The target was alkylmercury lyase from Pseudonocardia: MRVELLVVPNCPHENVASQRLRQALDDAGHATTPVEVRTMTAEAVAGTPEFAGSPTILLDGVDPFAEHATGPGAFSCRVYRCEAGLSGAPSTEQLRQVLRR

The starting binder was a nanobody, numbered here sequentially rather than by an antibody scheme: QVQLVESGGGLVQAGDSLRLSCAASGRTVSDLNIGWFRQALGKEREFVAVIFSYAGFTYYTDSVKGRFTISRDNAKNTVYLQMNSLKPEDTAVYYCARFRFDGDTLLDDESYYDYWGQGTQVTVSS

Predicted structure:
């Protein structure tokens, strides 16, 4: 399984997204699966239609949260609606759920 | 030692625009993450928007996205909330506060905000 974390430069939620994603992967039995962090340029965003704002997470090239994206996928911040509230990254439980398939 | 003071509230009609100001003193606003909350009568205070110090990153609650714009003017040491296409449901006391960002916090959790202003009333009549 290929796991990518797409962020814009200096994204305030890069670290928390990475930490939650690492924890969810470990919990799902993917302890050896690396998280590939991609820092997007404006040009790369234009060429990456699956980028829905920073951070975007791709599992085998697919954004498991695509239906929940709430704004333009351009060079901008993304809000995730978690059970506990609004966050700039998915919750660990949301990530566990999408990895459970 | 930060003080935040809101201004710009008032009585307007549905469809009107209004700009709120959050003036900072004691610290430069360019070093602060500043958010807006609102509280309607009889309801809990709810998150509206936040602007981050670095790179001016902004986040909005769904009900205001596309209508409200948060921005910063470093020369005036002030954060603005431009509110367009106002609805009666936007009637509330609006507060600004500093978001104590540490990377693992919820944008709409009041406990992560401090230096709350005293609030400014916005009333939108139909």
């Amino acid at each position: 399984m290929r796991v990518e974390l797409l962020v814009v430069p200096n994204c305030p939620h890069e670290n928390v997204a990475s930490q939650r994603l690492r924890q969810a992967l470990d919990d799902a039995g993917h302890a050896t699966t690396p998280v590939e962090v991609r820092t997007m340029t404006a040009e790369a965003v234009a060429g990456t239609p699956e980028f829905a704002g920073s951070p975007t997470i791709l599992l085998d090239g697919v954004d498991p949260f695509a239906e929940h994206a709430t704004g333009p996928g351009a060079f901008s911040c993304r809000v995730y609606r978690c059970e506990a509230g609004l966050s700039g990254a998915p919750s660990t439980e949301q990530l566990r759920q999408v990895l459970r398939r | 030692q930060v003080q935040l003071v809101e201004s710009g509230g008032g009585l307007v009609q549905a469809g009107d625009s209004l700009r709120l100001s959050c003036a900072a003193s004691g610290r430069t606003v360019s070093d602060l993450n500043i958010g807006w909350f609102r509280q309607a009568l009889g309801k809990e205070r709810e998150f509206v928007a936040v602007i981050f110090s670095y790179a001016g990153f902004t986040y909005y609650t769904d009900s205001v996205k596309g209508r409200f714009t948060i921005s910063r003017d470093n020369a005036k040491n002030t954060v603005y909330l431009q509110m367009n296409s106002l609805k009666p449901e936007d009637t509330a006391v609006y507060y600004c506060a500093r978001f104590r960002f540490d990377g693992d916090t919820l944008l709409d959790d009041e406990s992560y905000y401090d230096y709350w202003g005293q609030g400014t009333q916005v009333t939108v009549s139909s």

The site spanned two stretches of the target, Val8 to Arg20 and Cys77 to Ser87, which the binder met mainly with its CDR2 and CDR3 loops. All structures and binding outcomes below were computational estimates, and none was measured. Each mutant was built on and compared with the baseline, the best design so far.

## Mutant 1

Y54H with Y59W came out behind in the prediction. In CDR2, Tyr54 had hydrogen-bonded to target Asn10, and Tyr59 to target His13. Both hydroxyls were removed, but the mutant could not be placed reliably on the target, leaving the cause uncertain.

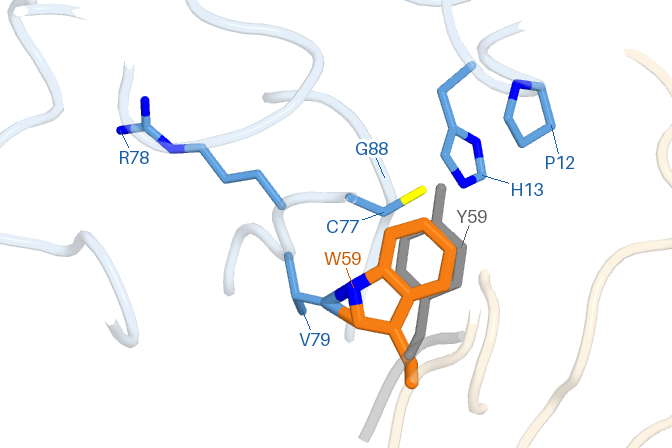
Y59W is shown with the old side chain gray, the new one orange, and target residues including His13, Cys77 and Val79 blue. These views use one predicted model apiece and draw its polar contacts as dashes; the description keeps to bonds found in a majority of the models.

## Mutant 2

T58V, Y59S and L107V together reduced predicted binding. Binder Thr58 had only grazed target Cys77, whereas Tyr59 had covered target His13, Cys77 and Val79, and binder Leu107 had rested against target Ser87. Serine probably could not replace the ring's broad surface, though no dependable model confirmed this.

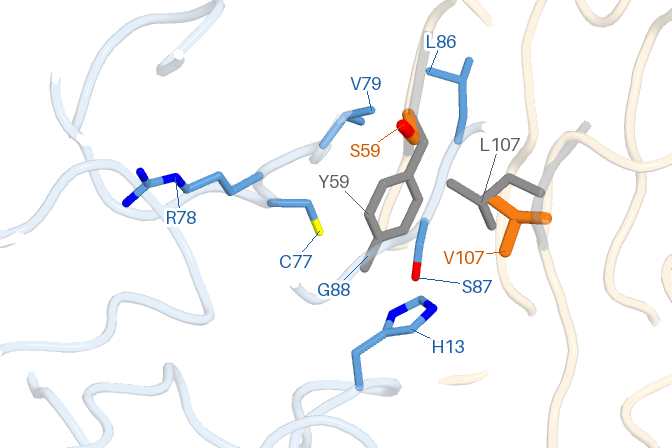
Y59S and L107V are overlaid on the earlier pose near target His13, Val79 and Leu86.

## Mutant 3

Y59H plus F101L was predicted to diminish binding. Both original rings had touched target His13, with binder Phe101 also reaching target Pro12. Smaller side chains may have covered this patch less well, but their positions were unresolved.

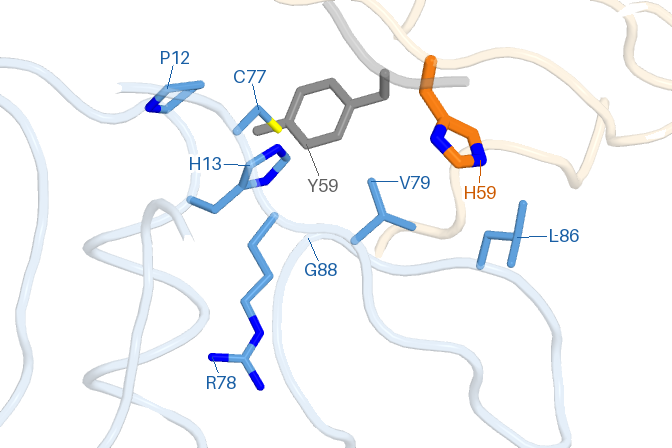
Y59H appears beside target His13, Cys77 and Val79.

## Mutant 4

With G103V and L107M, predicted binding fell. In CDR3, Gly103 had brushed target Val16, and Leu107 had shared a backbone hydrogen bond with target Leu86. Valine restricts a backbone more than glycine and might have strained the loop, although no reliable complex emerged.

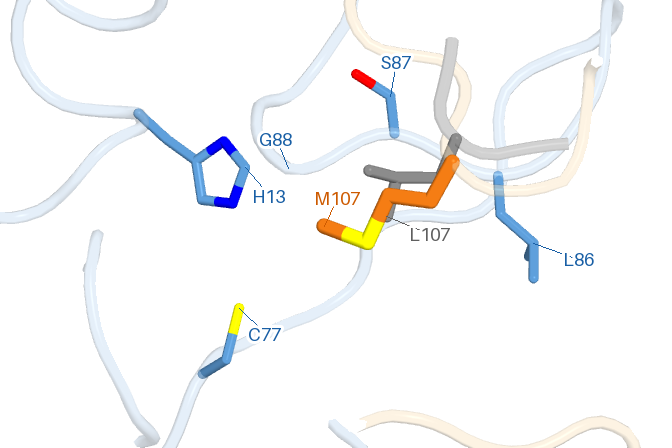
L107M is drawn with target His13, Leu86 and Ser87.

## Mutant 5

The combination D104G, L106F and D108E fell behind in the prediction. Glycine removed the carboxylate that had formed a salt bridge from binder Asp104 to target Arg20. That was a plausible cost, but the other mutations lay against target Ala84 to Leu86, and the new arrangement was uncertain.

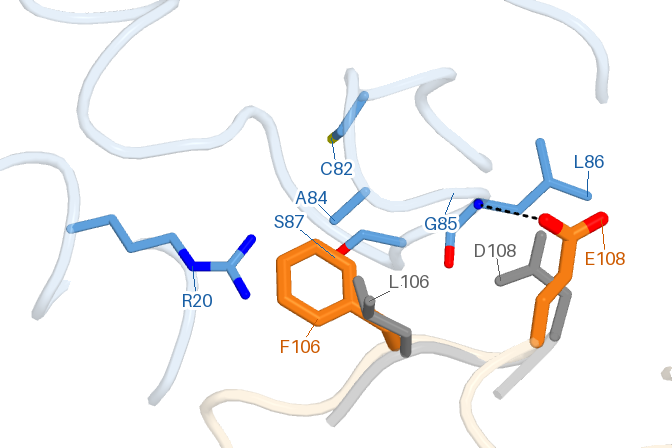
L106F and D108E are shown with target Arg20, Ala84, Gly85 and Leu86.

## Mutant 6

Predicted binding was reduced by L106W and D108E. Binder Leu106 had lain against target Ala84 and Gly85, while binder Asp108 had hydrogen-bonded to the backbone of target Leu86. Such a close approach may have left little room for larger side chains, though their fit could not be modelled confidently.

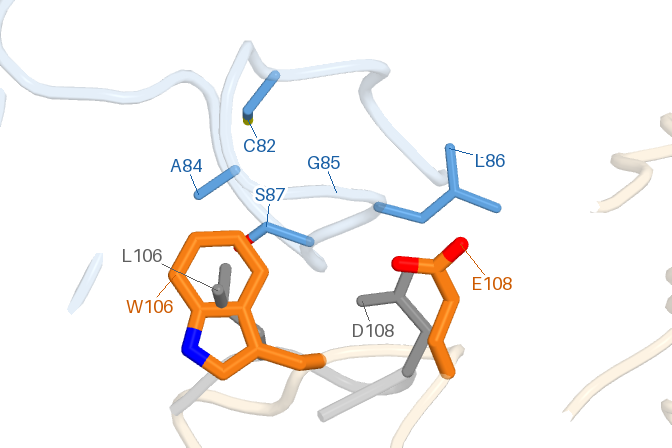
L106W and D108E appear alongside target Ala84 to Ser87.

## Mutant 7

Y54L and L107R were predicted to weaken binding, so the starting design remained the baseline. Leucine could not reproduce the tyrosine's hydrogen bond to target Asn10, and arginine put a charge where leucine had met target Ser87. Without a trustworthy structure, neither could be singled out.

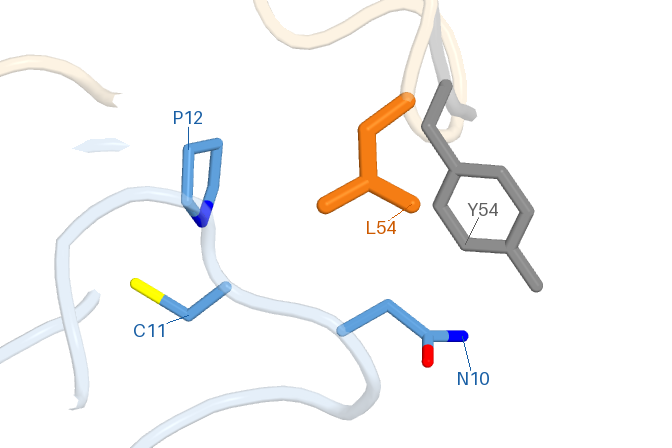
Y54L is superimposed on the earlier pose beside target Asn10, Cys11 and Pro12.

## Mutant 8

T105S with Y112D came out ahead in the prediction, and both entered the baseline. Direct contacts did not explain this: CDR3 position 105 still only skimmed target Ser87, and position 112 made no lasting contact before or after.

The binder shifted, however. Its Leu106 gained target Ser87 and its Leu107 gained target Val79, while its Phe57 left target Asn10 and Cys11 and its Tyr59 lost the hydrogen bond to target His13. The mutations may have acted indirectly, through loop shape.

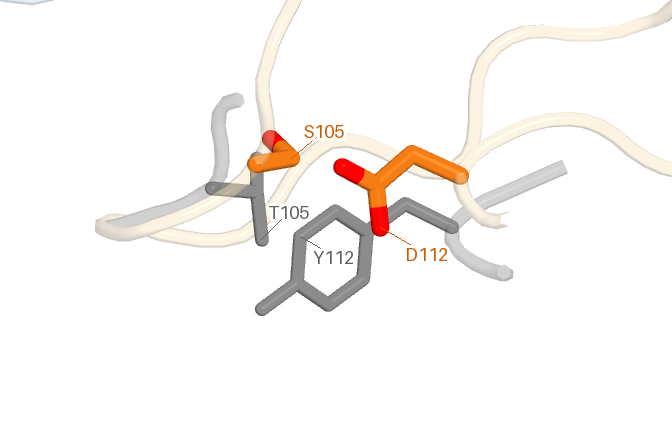
T105S and Y112D are shown with no target residue near enough to draw.

## Mutant 9

F52S, S105V and L106I sharply reduced predicted binding. Binder Phe52 had covered target His13 and Cys77, and binder Leu106 had spanned target Ala84, Gly85 and Ser87. Losing the ring or adding branches near the CDR3 backbone could have been responsible, but no dependable structure distinguished these possibilities.

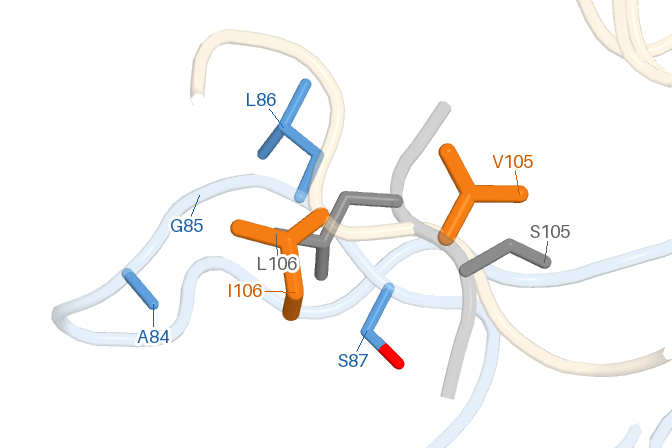
L106I and S105V are drawn beside target Ala84 to Ser87.

## Mutant 10

The mutant carrying L32I, Y54F and D108L came out far behind in the prediction. Binder Leu32, in CDR1, had made no persistent contact, and Tyr54 had touched target Asn10. Leucine at 108 could not keep aspartate's hydrogen bond to the target backbone, a possible cause, although the binding geometry was unresolved.

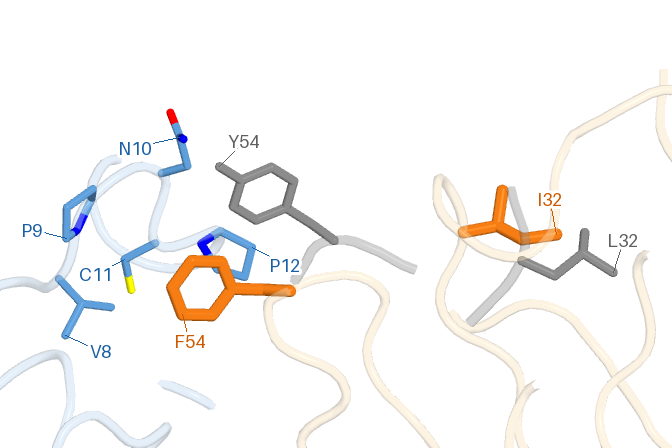
Y54F and L32I appear with target Val8 to Pro12.

## Mutant 11

L106K alone was predicted to diminish binding greatly. The leucine had fitted against the small, uncharged target residues Ala84, Gly85 and Ser87. The mutant had no reliable placement, but lysine's charge would probably have been costly to bury on that surface.

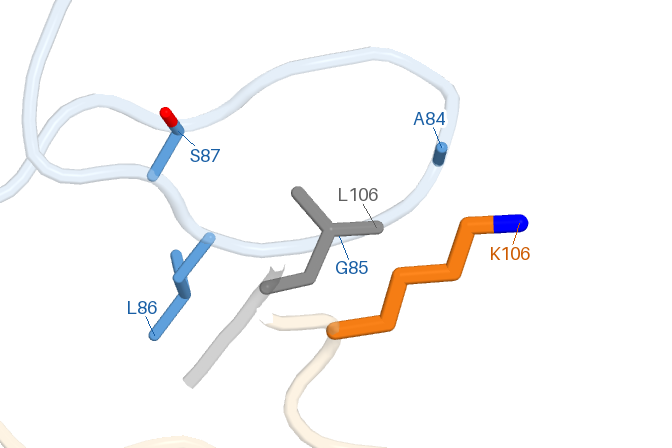
L106K is shown near target Ala84, Gly85 and Ser87.

## Mutant 12

Y54F alone was predicted to boost binding greatly and was carried forward. Tyrosine had touched only target Asn10, whereas phenylalanine lay against target Val8, Asn10, Cys11, Pro12 and Cys77. Without a hydroxyl needing water or a polar partner, the ring could apparently settle into this largely nonpolar patch. Binder Phe57 also gained target Val79 as binder Leu107 lost it.

The loss in mutant 10 therefore pointed to L32I, D108L or their combined effect with Y54F.

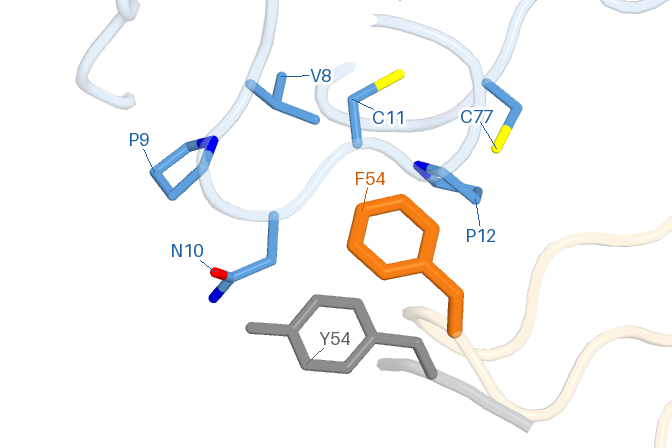
Y54F is drawn with target Val8 to Pro12 and Cys77.

## Mutant 13

Predicted binding dropped steeply with F54L and F57L. Binder Leu54 retained only target Cys77, while Leu57 kept target Cys77 but exchanged Val79 for Ser76. Hydrophobicity alone seemed insufficient, presumably because leucine lacks a ring's reach and flat face.

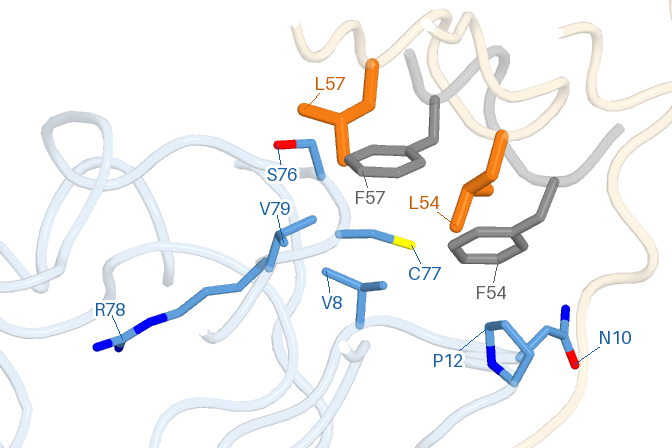
F54L and F57L appear near target Pro12, Ser76, Cys77 and Val79.

## Mutant 14

F101Y, L106S and D108R left the design far behind in the prediction. The binder adopted a different pose, its Tyr101 meeting target Arg2, Asp60 and Gly61 and hydrogen-bonding to target Glu4. Binder positions 106 and 108 lost their hold on target Ala84 to Ser87, suggesting that they had helped anchor the original orientation.

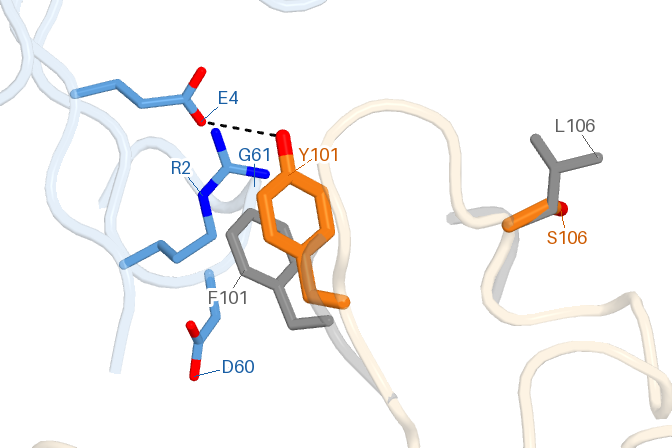
F101Y and L106S are shown with the old binder overlaid on the new pose, near target Arg2, Glu4, Asp60 and Gly61.

## Mutant 15

G56D, F101L and L107Y left predicted binding essentially unchanged and were not adopted. Binder Tyr107 kept its backbone bond, hydrogen-bonded to target His13 and spread over target Val79 and Leu86 to Gly88. Possibly offsetting this, binder residues 52 and 101 lost target His13, and binder Lys65 approached the similarly charged target Arg81. Binder Asp56 made no stable contact.

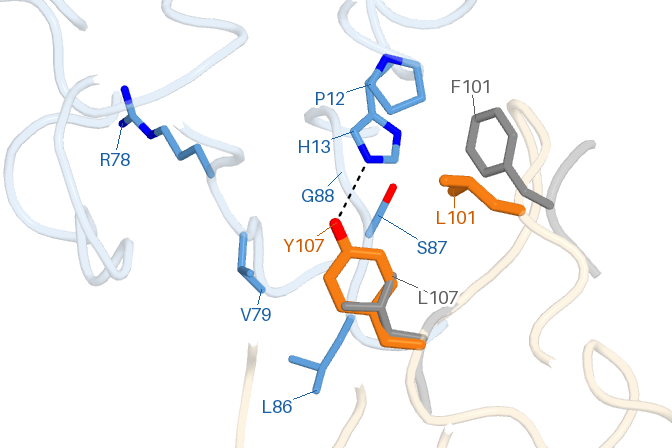
L107Y and F101L are drawn with target Pro12, His13, Val79 and Leu86.

## Mutant 16

F52L, F101L and L107Y improved predicted binding, giving a new baseline. Binder Tyr107 again hydrogen-bonded to target His13 and lay against target Val79 and Leu86. Binder Leu52 scarcely reached target Cys77, and Leu101 kept only target Pro12. The backbone of binder Gly103 gained a hydrogen bond to target Arg20, although binder Lys65 again neared target Arg81.

One polar contact to His13 thus replaced the packing of two rings. Relative to mutant 15, the advantage could have come from adding F52L or omitting G56D.

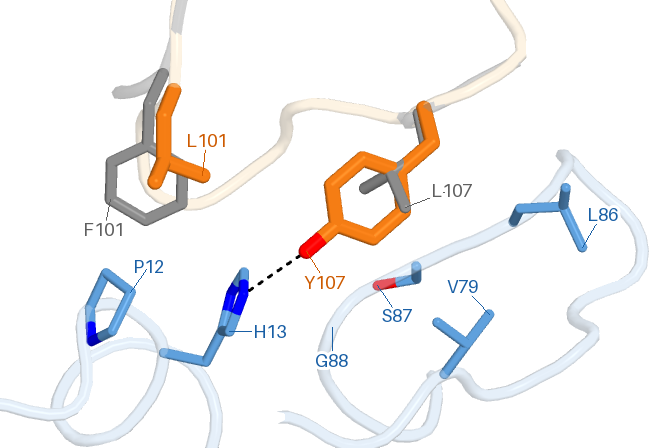
L107Y and F101L appear beside target Pro12, His13, Val79 and Leu86.

## Mutant 17

With L52E, F54L and G103S, predicted binding was greatly reduced. The mutant could not be positioned reliably, but like mutant 13 it lacked the ring that had covered the patch around target Pro12. Adding charge near target Cys77, or replacing the glycine bonded to target Arg20, may also have contributed.

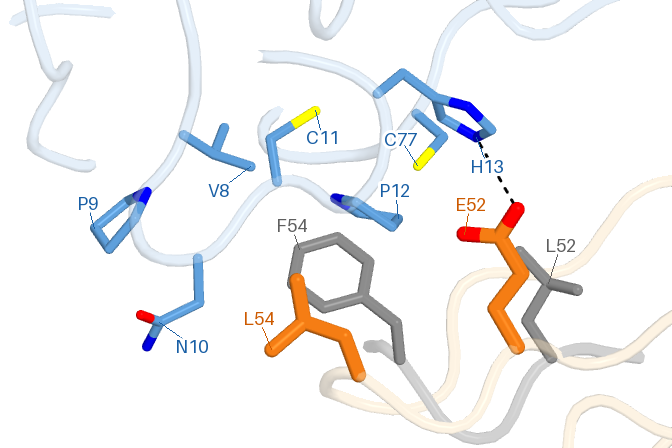
F54L and L52E are shown with target Val8 to His13 and Cys77.

## The resulting design

Mutant 16 was the best overall, far ahead of the start in the prediction. It carried F52L, Y54F, F101L, T105S, L107Y and Y112D.

Its sequence was: QVQLVESGGGLVQAGDSLRLSCAASGRTVSDLNIGWFRQALGKEREFVAVILSFAGFTYYTDSVKGRFTISRDNAKNTVYLQMNSLKPEDTAVYYCARFRLDGDSLYDDESDYDYWGQGTQVTVSS

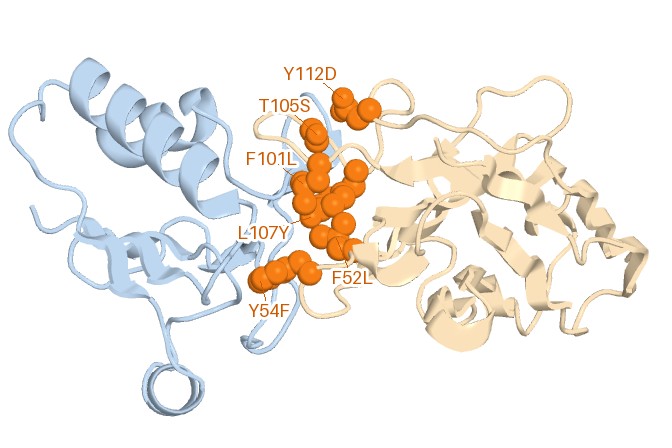
The final complex is shown with the target pale blue, the binder pale orange and the mutated side chains as orange spheres.

The predictions favored an aromatic CDR2, most clearly Phe54 on the patch formed by target Val8, Asn10 to Pro12 and Cys77, with binder Phe57 and Tyr59 over target Val79. In CDR3, they favored nonpolar Leu106 against target Ala84, Gly85 and Ser87, a short Asp108 bonded to the backbone of target Leu86, and Tyr107 reaching target His13 when accompanied by leucines at 52 and 101. Binder Asp62 and Asp104 supplied acidic partners for target Arg81 and Arg20, though neither was tested alone.

The clearest thing to avoid was lysine at binder position 106. The predictions also disfavored leucine at 54 and replacements of Tyr59, Gly103 or Asp108, although that evidence came only from combined mutations.